User: The target is a DUF7674 domain-containing protein from Streptomyces, possibly just one domain of it.

Target sequence: MGEDIRFVEELVARIPEFGELYENHVFNMGGEALPHVFFGDVTHATVDSYLGTDPDAPDWRATLRFLEEQFERQVTEITEVIVTSFLDHLPFRGEPGHGIVEHLGPLMARKYRELRPTG

Starting nanobody sequence: AVQLQASGGGFVQPGGSLRLSCAASGFLIKYKNMGWFRQAPGKEREFVSAIIGMRAPTIYADSVKGRFTISRDNSKNTVYLQMNSLRAEDTATYYCARLPKGYLRRMRLAGSYDVWGQGTQVTVSS

Predicted complex (target, then binder):
């Protein structure tokens, strides 16, 4: 089992509200998880939680905290998912939900500024 | 309070069309697995269609493929069933329902669903 798969499974174990998203993802992918694809769903749900549009959504603050903890581990497979499938998919400046960027932990915020120097 | 309210049924001639609506309250349908079932007199509820989670793939019973289209409008928290080319055999009470987590492989079974709307009658007759 790869580090990226363990990362996704740890997210779901830690924040059980991602469980239905994960079950749907695995069903749609023919019985296996694809972390980079799943994290598109994670990002979307996290931004929706920030905007307050779904009371059942996974807690966005807990999600950001978990991602910062995992980013700190400096495991390449994990950081690649976070950078390419979460940070790079956050709303652009001027789009609804962009304000979530102000709540990134210090490591993720630094990486976000590298990806998007103008915000 | 979690509720579903189906509406839009009516009387229609064969070959006609109807659109059913299923409005949800108490939860958001955007992330949920939702289904339509129908029940003719003296028969069990039979699976018609489902729409699955955020990415919204759609599943149909063979008897309705190509004629019925399930869709949803997240801004109205409503699932729709567009029924075209209606036949007498489509006459039934139509129900919408929510499929709980862990039940995807059993989505065609009415017993798997945890929240049901009241039905709306569709009658197809000349």
């Amino acid at each position: 089992m790869g580090e990226d798969i363990r990362f996704v499974e740890e997210l779901v174990a830690r924040i059980p509200e991602f469980g239905e998203l994960y079950e749907n993802h695995v069903f749609n992918m023919g019985g296996e998880a694809l972390p980079h694809v799943f994290f598109g769903d994670v990002t979307h749900a996290t931004v929706d939680s920030y905007l307050g549009t779904d009371p059942d959504a996974p807690d966005w603050r807990a999600t950001l905290r978990f991602l910062e903890e995992q980013f700190e581990r400096q495991v390449t497979e994990i950081t690649e998912v976070i950078v390419t499938s979460f940070l790079d998919h956050l709303p652009f400046r001027g789009e609804p939900g962009h304000g979530i960027v102000e709540h990134l932990g210090p490591l993720m915020a630094r990486k976000y500024r590298e990806l998007r120097p103008t915000g | 309070a979690v509720q579903l309210q189906a509406s839009g049924g009516g009387f229609v001639q064969p070959g006609g069309s109807l659109r059913l609506s299923c409005a949800a309250s108490g939860f958001l349908i955007k992330y949920k697995n939702m289904g339509w079932f129908r029940q003719a007199p003296g028969k069990e509820r039979e699976f018609v269609s489902a729409i699955i989670g955020m990415r919204a793939p759609t599943i149909y019973a063979d008897s309705v493929k190509g004629r019925f289209t399930i869709s949803r409008d997240n801004s109205k928290n409503t699932v729709y069933l567009q029924m075209n080319s209606l036949r007498a055999e489509d006459t039934a009470t139509y129900y919408c329902a929510r499929l709980p987590k862990g039940y995807l492989r059993r989505m065609r079974l009415a017993g798997s669903y945890d929240v049901w709307g009241q039905g709306t009658q569709v009658t197809v007759s000349s």

What is the site like?

Expert: It is a largely helical, acidic surface. All structures and binding outcomes here are computed, not measured. Numbering runs sequentially along each chain, without an antibody scheme.

The target's helices present the charges of Glu20, Glu23, Asp41 and Asp48, polar Asn24, Asn28 and His44, and nonpolar Leu21, Phe27, Val37 and Ala45. A loop adds Thr53, Asp54 and Asp56. All three of the nanobody's binding loops, the CDRs, meet this site.

User: Take the start as the working design. Is M54H likely to hurt the interaction?

Expert: Yes, it is predicted to hurt. The binder's Met54, in CDR2, rests against target Leu21, Asp41 and His44. The histidine variant cannot be placed reliably, but a stiffer, more polar ring may fit that patch poorly. Met54 stays.

User: By your best estimate, does L99F strengthen, weaken or preserve binding?

Expert: It weakens it greatly, by this prediction. The binder's Leu99, in CDR3, only grazes target Glu20, and the variant has no dependable bound structure, so the contacts don't explain the loss. Leu99 stays.

User: If we introduced K32Y, should we expect improvement?

Expert: No, expect a steep decline. The binder's Lys32, in CDR1, forms a salt bridge with target Glu20. How the variant sits is uncertain, but tyrosine lacks the positive charge, which probably matters here. The swap is dropped.

User: Judge R55Y: does binding drop?

Expert: Yes, predicted binding drops sharply. The binder's Arg55, in CDR2, pairs with target Asp41 and hydrogen-bonds to the backbone of target Val37. The variant has no clear placement, plausibly because a neutral ring cannot do both jobs. Arg55 stays.

User: Would P57N strengthen the binder's grip?

Expert: Yes, it strengthens the modelled grip. The binder's Pro57, in CDR2, hardly reaches target Asn28, whereas asparagine lies against it and adds a hydrogen bond. That pairing may help in this setting. P57N enters the working design.

User: Is F27K+K101P likely to hurt the interaction?

Expert: No, it is predicted to help. The binder's Phe27, in CDR1, has no lasting target contact, while Lys27 forms a salt bridge with target Asp56. In CDR3, Pro101 leans on target Glu20 as Lys101 did. The new charge pair is a plausible cause, but this step doesn't separate the swaps. Both carry forward.

User: What is your estimate for the reversal, N57P: stronger, weaker or preserved binding?

Expert: Roughly preserved, by this prediction. Proline gives up the hydrogen bond to target Asn28 but still sits against that residue. The bond therefore looks dispensable in the current working design, despite the earlier gain. Asn57 stays.

User: If we introduced Y31V+P101K, should the binder improve?

Expert: No, expect a large decline. The binder's Tyr31, in CDR1, touches target His44, Ala45 and Asp54 and hydrogen-bonds to Asp48, while its Pro101 meets target Glu20. The variant yields no trustworthy complex. Valine lacks tyrosine's reach and hydroxyl, which may be costly, though the blame cannot be assigned to one swap. Neither is kept.

User: Judge K27R: does binding fall?

Expert: No, it holds steady in the prediction. Arginine keeps lysine's salt bridge to target Asp56 and adds some packing there, suggesting that either positive side chain serves. The working design retains Lys27.

User: Would K32N tighten the grip?

Expert: No, it greatly weakens the modelled grip. Short, neutral asparagine cannot reproduce lysine's salt bridge to target Glu20, and the variant's position is unresolved. With both an aromatic and a small polar replacement faring badly, lost charge is the likeliest common cause. Lys32 stays.

User: Is M54L likely to hurt the interaction?

Expert: No, it is predicted to help a great deal. In the working design, Met54 contacts target Asp41 and His44; leucine keeps both and also reaches Leu21. Elsewhere, binder Lys30 gains a hydrogen bond and packing with target His44, while binder Tyr31 loses touch with target Asp54. Leucine's branched, nonpolar tip may fill this patch more snugly than flexible methionine or polar histidine. Leu54 joins the working design.

User: Does L28T strengthen, weaken or preserve binding, in your estimate?

Expert: It preserves it, as computed. The binder's Leu28, in CDR1, lies along target Thr53 and Asp54, whereas threonine hydrogen-bonds to Asp54. Trading packing for a polar bond seems to come out about even. Leu28 stays.

User: Should we expect improvement from L54V?

Expert: No, expect a decline. Of leucine's target partners, valine keeps Asp41 but loses Leu21 and His44. It is also nonpolar but a carbon shorter, so reach appears to matter along with hydrophobicity. Leu54 remains.

User: Judge N33Q+R55N: does binding drop?

Expert: Yes, predicted binding drops steeply. The binder's Asn33, in CDR1, hydrogen-bonds to target Asn24, and its Arg55 holds target Asp41 and the Val37 backbone. No reliable arrangement emerges for the variant. Losing arginine's charge and length would fit the R55Y result, but the longer glutamine could also contribute. Both swaps are dropped.

User: Would P101L strengthen the grip?

Expert: No, the predicted grip weakens. The binder's Pro101 touches target Glu20, and leucine touches both Glu20 and Glu23, so lost contact is not the explanation. Proline may help shape CDR3, or a larger greasy group may suit those acids poorly. Pro101 stays.

User: Which design ranks best overall?

Expert: The working design with F27K+M54L+P57N+K101P. Its predicted binding is far better than the start's, and its interface is modelled with confidence.

Final sequence: AVQLQASGGGFVQPGGSLRLSCAASGKLIKYKNMGWFRQAPGKEREFVSAIIGLRANTIYADSVKGRFTISRDNSKNTVYLQMNSLRAEDTATYYCARLPPGYLRRMRLAGSYDVWGQGTQVTVSS

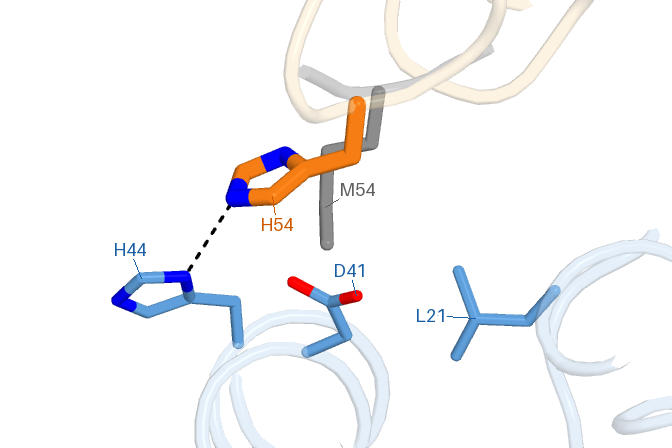
The M54H swap beside target Leu21, Asp41 and His44, with the old side chain gray, the new one orange and target residues blue. These views use one predicted model apiece and draw its polar contacts as dashes; some don't hold up in repeat predictions, and the text doesn't count them.



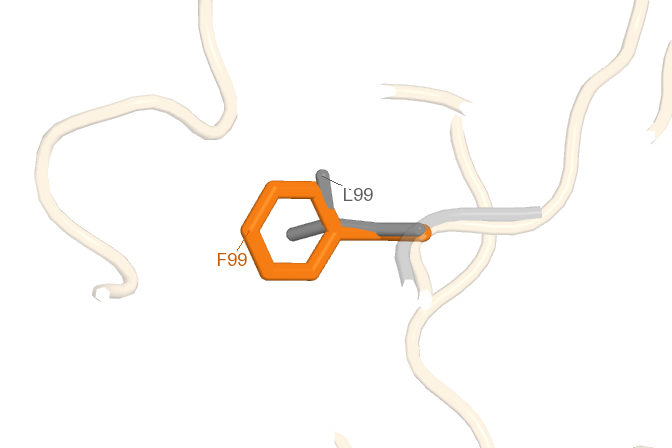
The L99F swap, overlaid on the earlier design's pose, with no target residue near enough to draw.



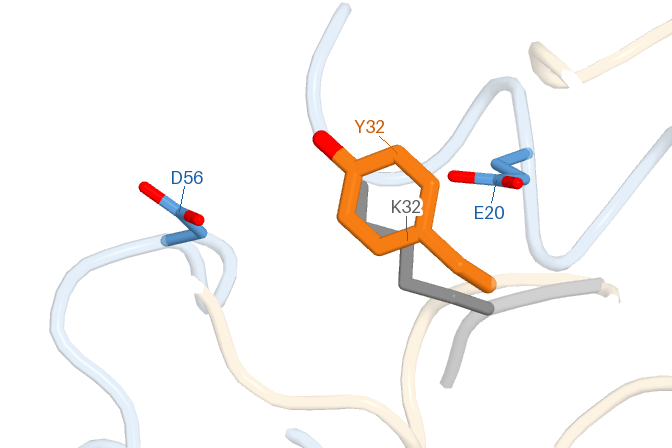
The K32Y swap, overlaid on the earlier design's pose, with target Glu20 and Asp56.



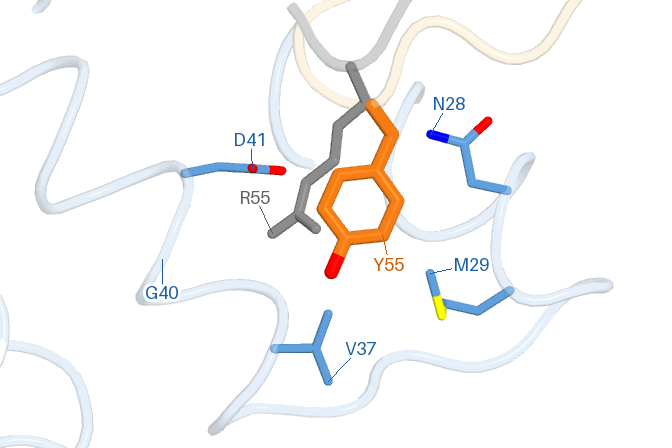
The R55Y swap with target residues including Asn28, Val37 and Asp41.



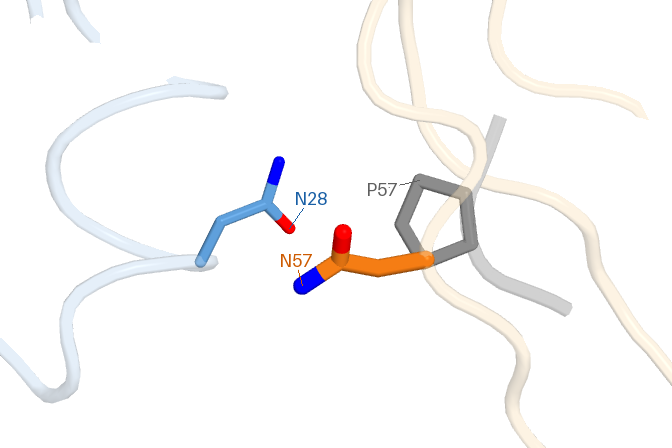
The P57N swap beside target Asn28.



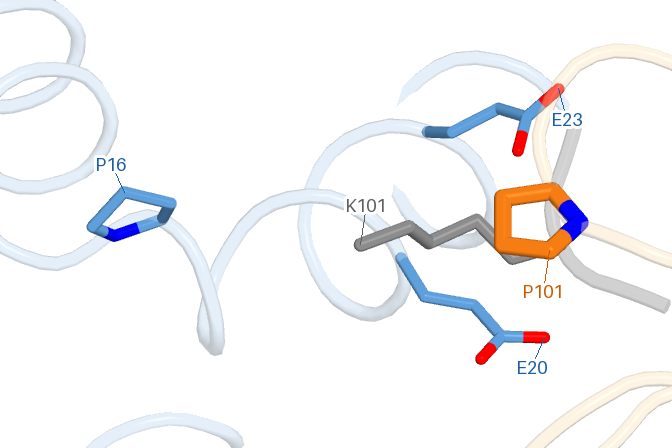
The K101P swap with target Pro16, Glu20 and Glu23.



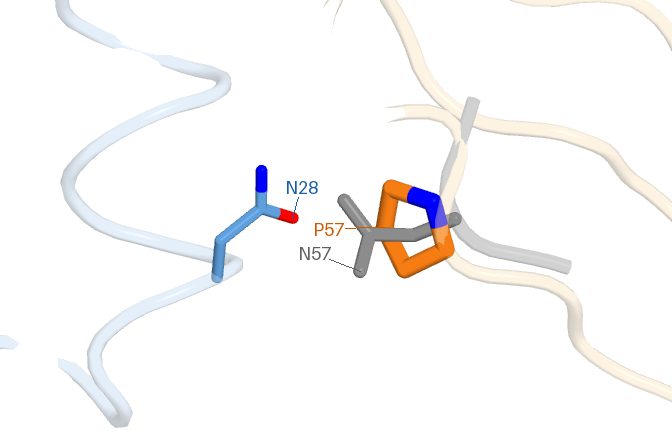
The N57P swap beside target Asn28.



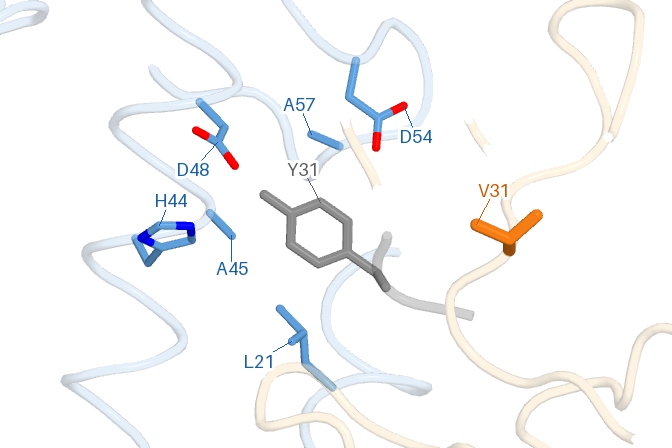
The Y31V swap, overlaid on the earlier design's pose, near target His44, Ala45, Asp48 and Asp54.



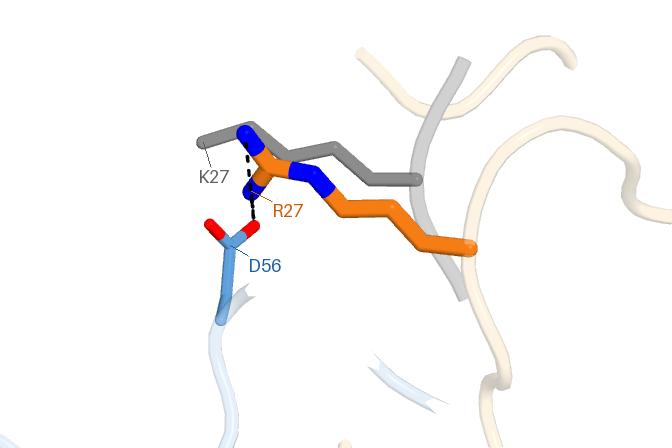
The K27R swap beside target Asp56.



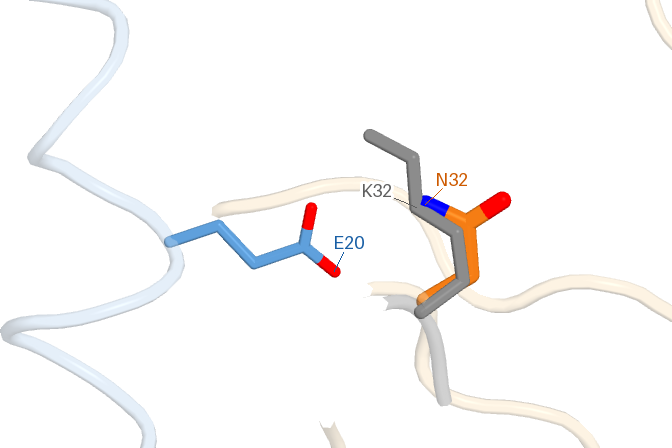
The K32N swap with target Glu20.



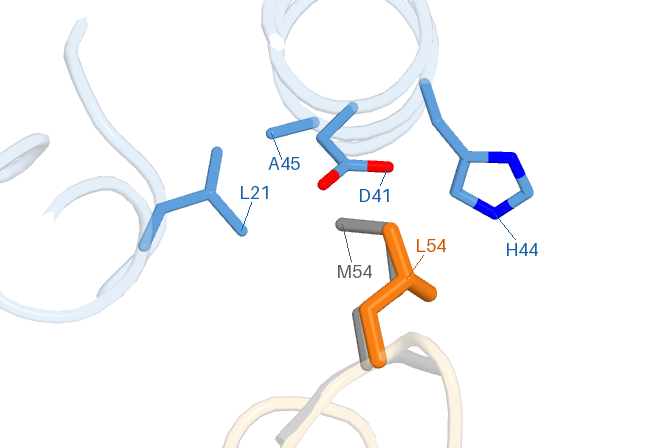
The M54L swap with target Leu21, Asp41, His44 and Ala45.



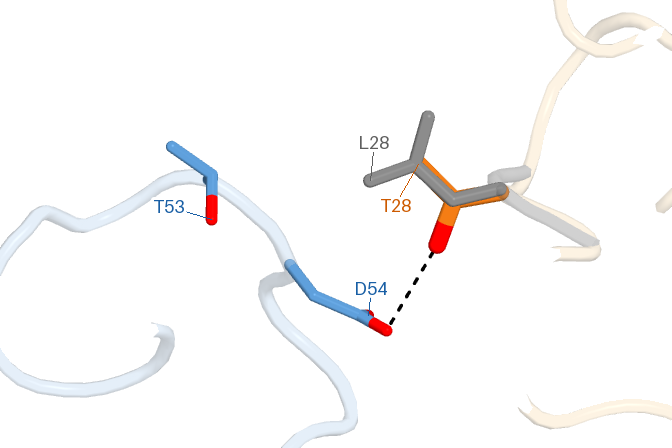
The L28T swap beside target Thr53 and Asp54.



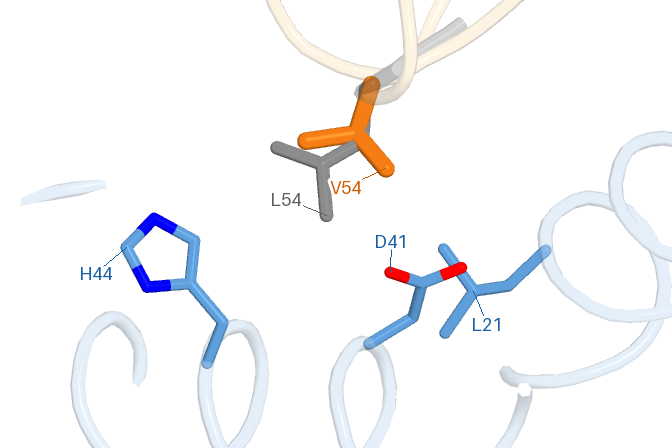
The L54V swap with target Leu21, Asp41 and His44.



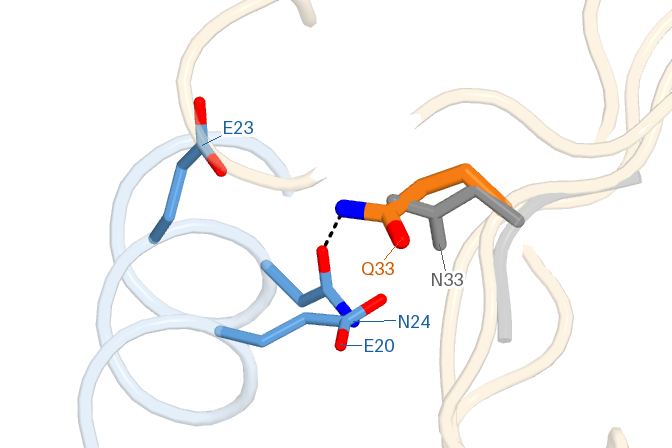
The N33Q swap with target Glu20, Glu23 and Asn24.



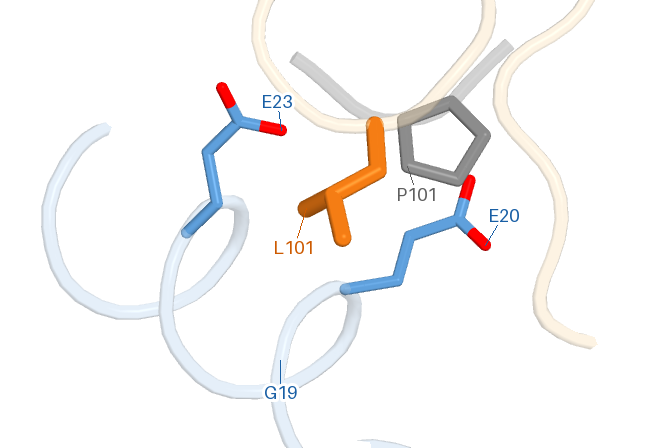
The P101L swap with target Gly19, Glu20 and Glu23.



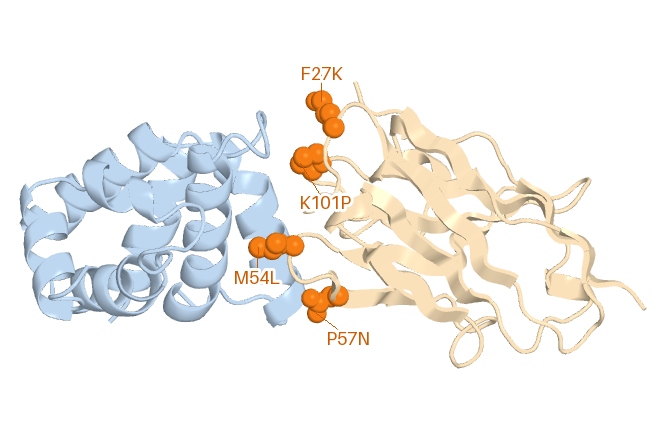
The whole final complex, target pale blue and binder pale orange, with side chains that differ from the start as orange spheres.

User: What does this target want from a binder?

Expert: The predictions favor positive side chains facing its acids: binder Lys32 at target Glu20, Arg55 at Asp41, and lysine or arginine at binder position 27 for Asp56. They also favor leucine at binder position 54, spanning target Leu21, Asp41 and His44.

In the modelled complex, binder Lys30 and Tyr31 engage target Asp48, binder Asn33 bonds to target Asn24, and binder Leu104 and Met107 cover target Phe27, though no step isolates their contributions. Binder positions 28 and 57 look more tolerant.

On the binder, the predictions argue against neutral replacements at 32 or 55, histidine or valine at 54, phenylalanine at 99 and leucine at 101.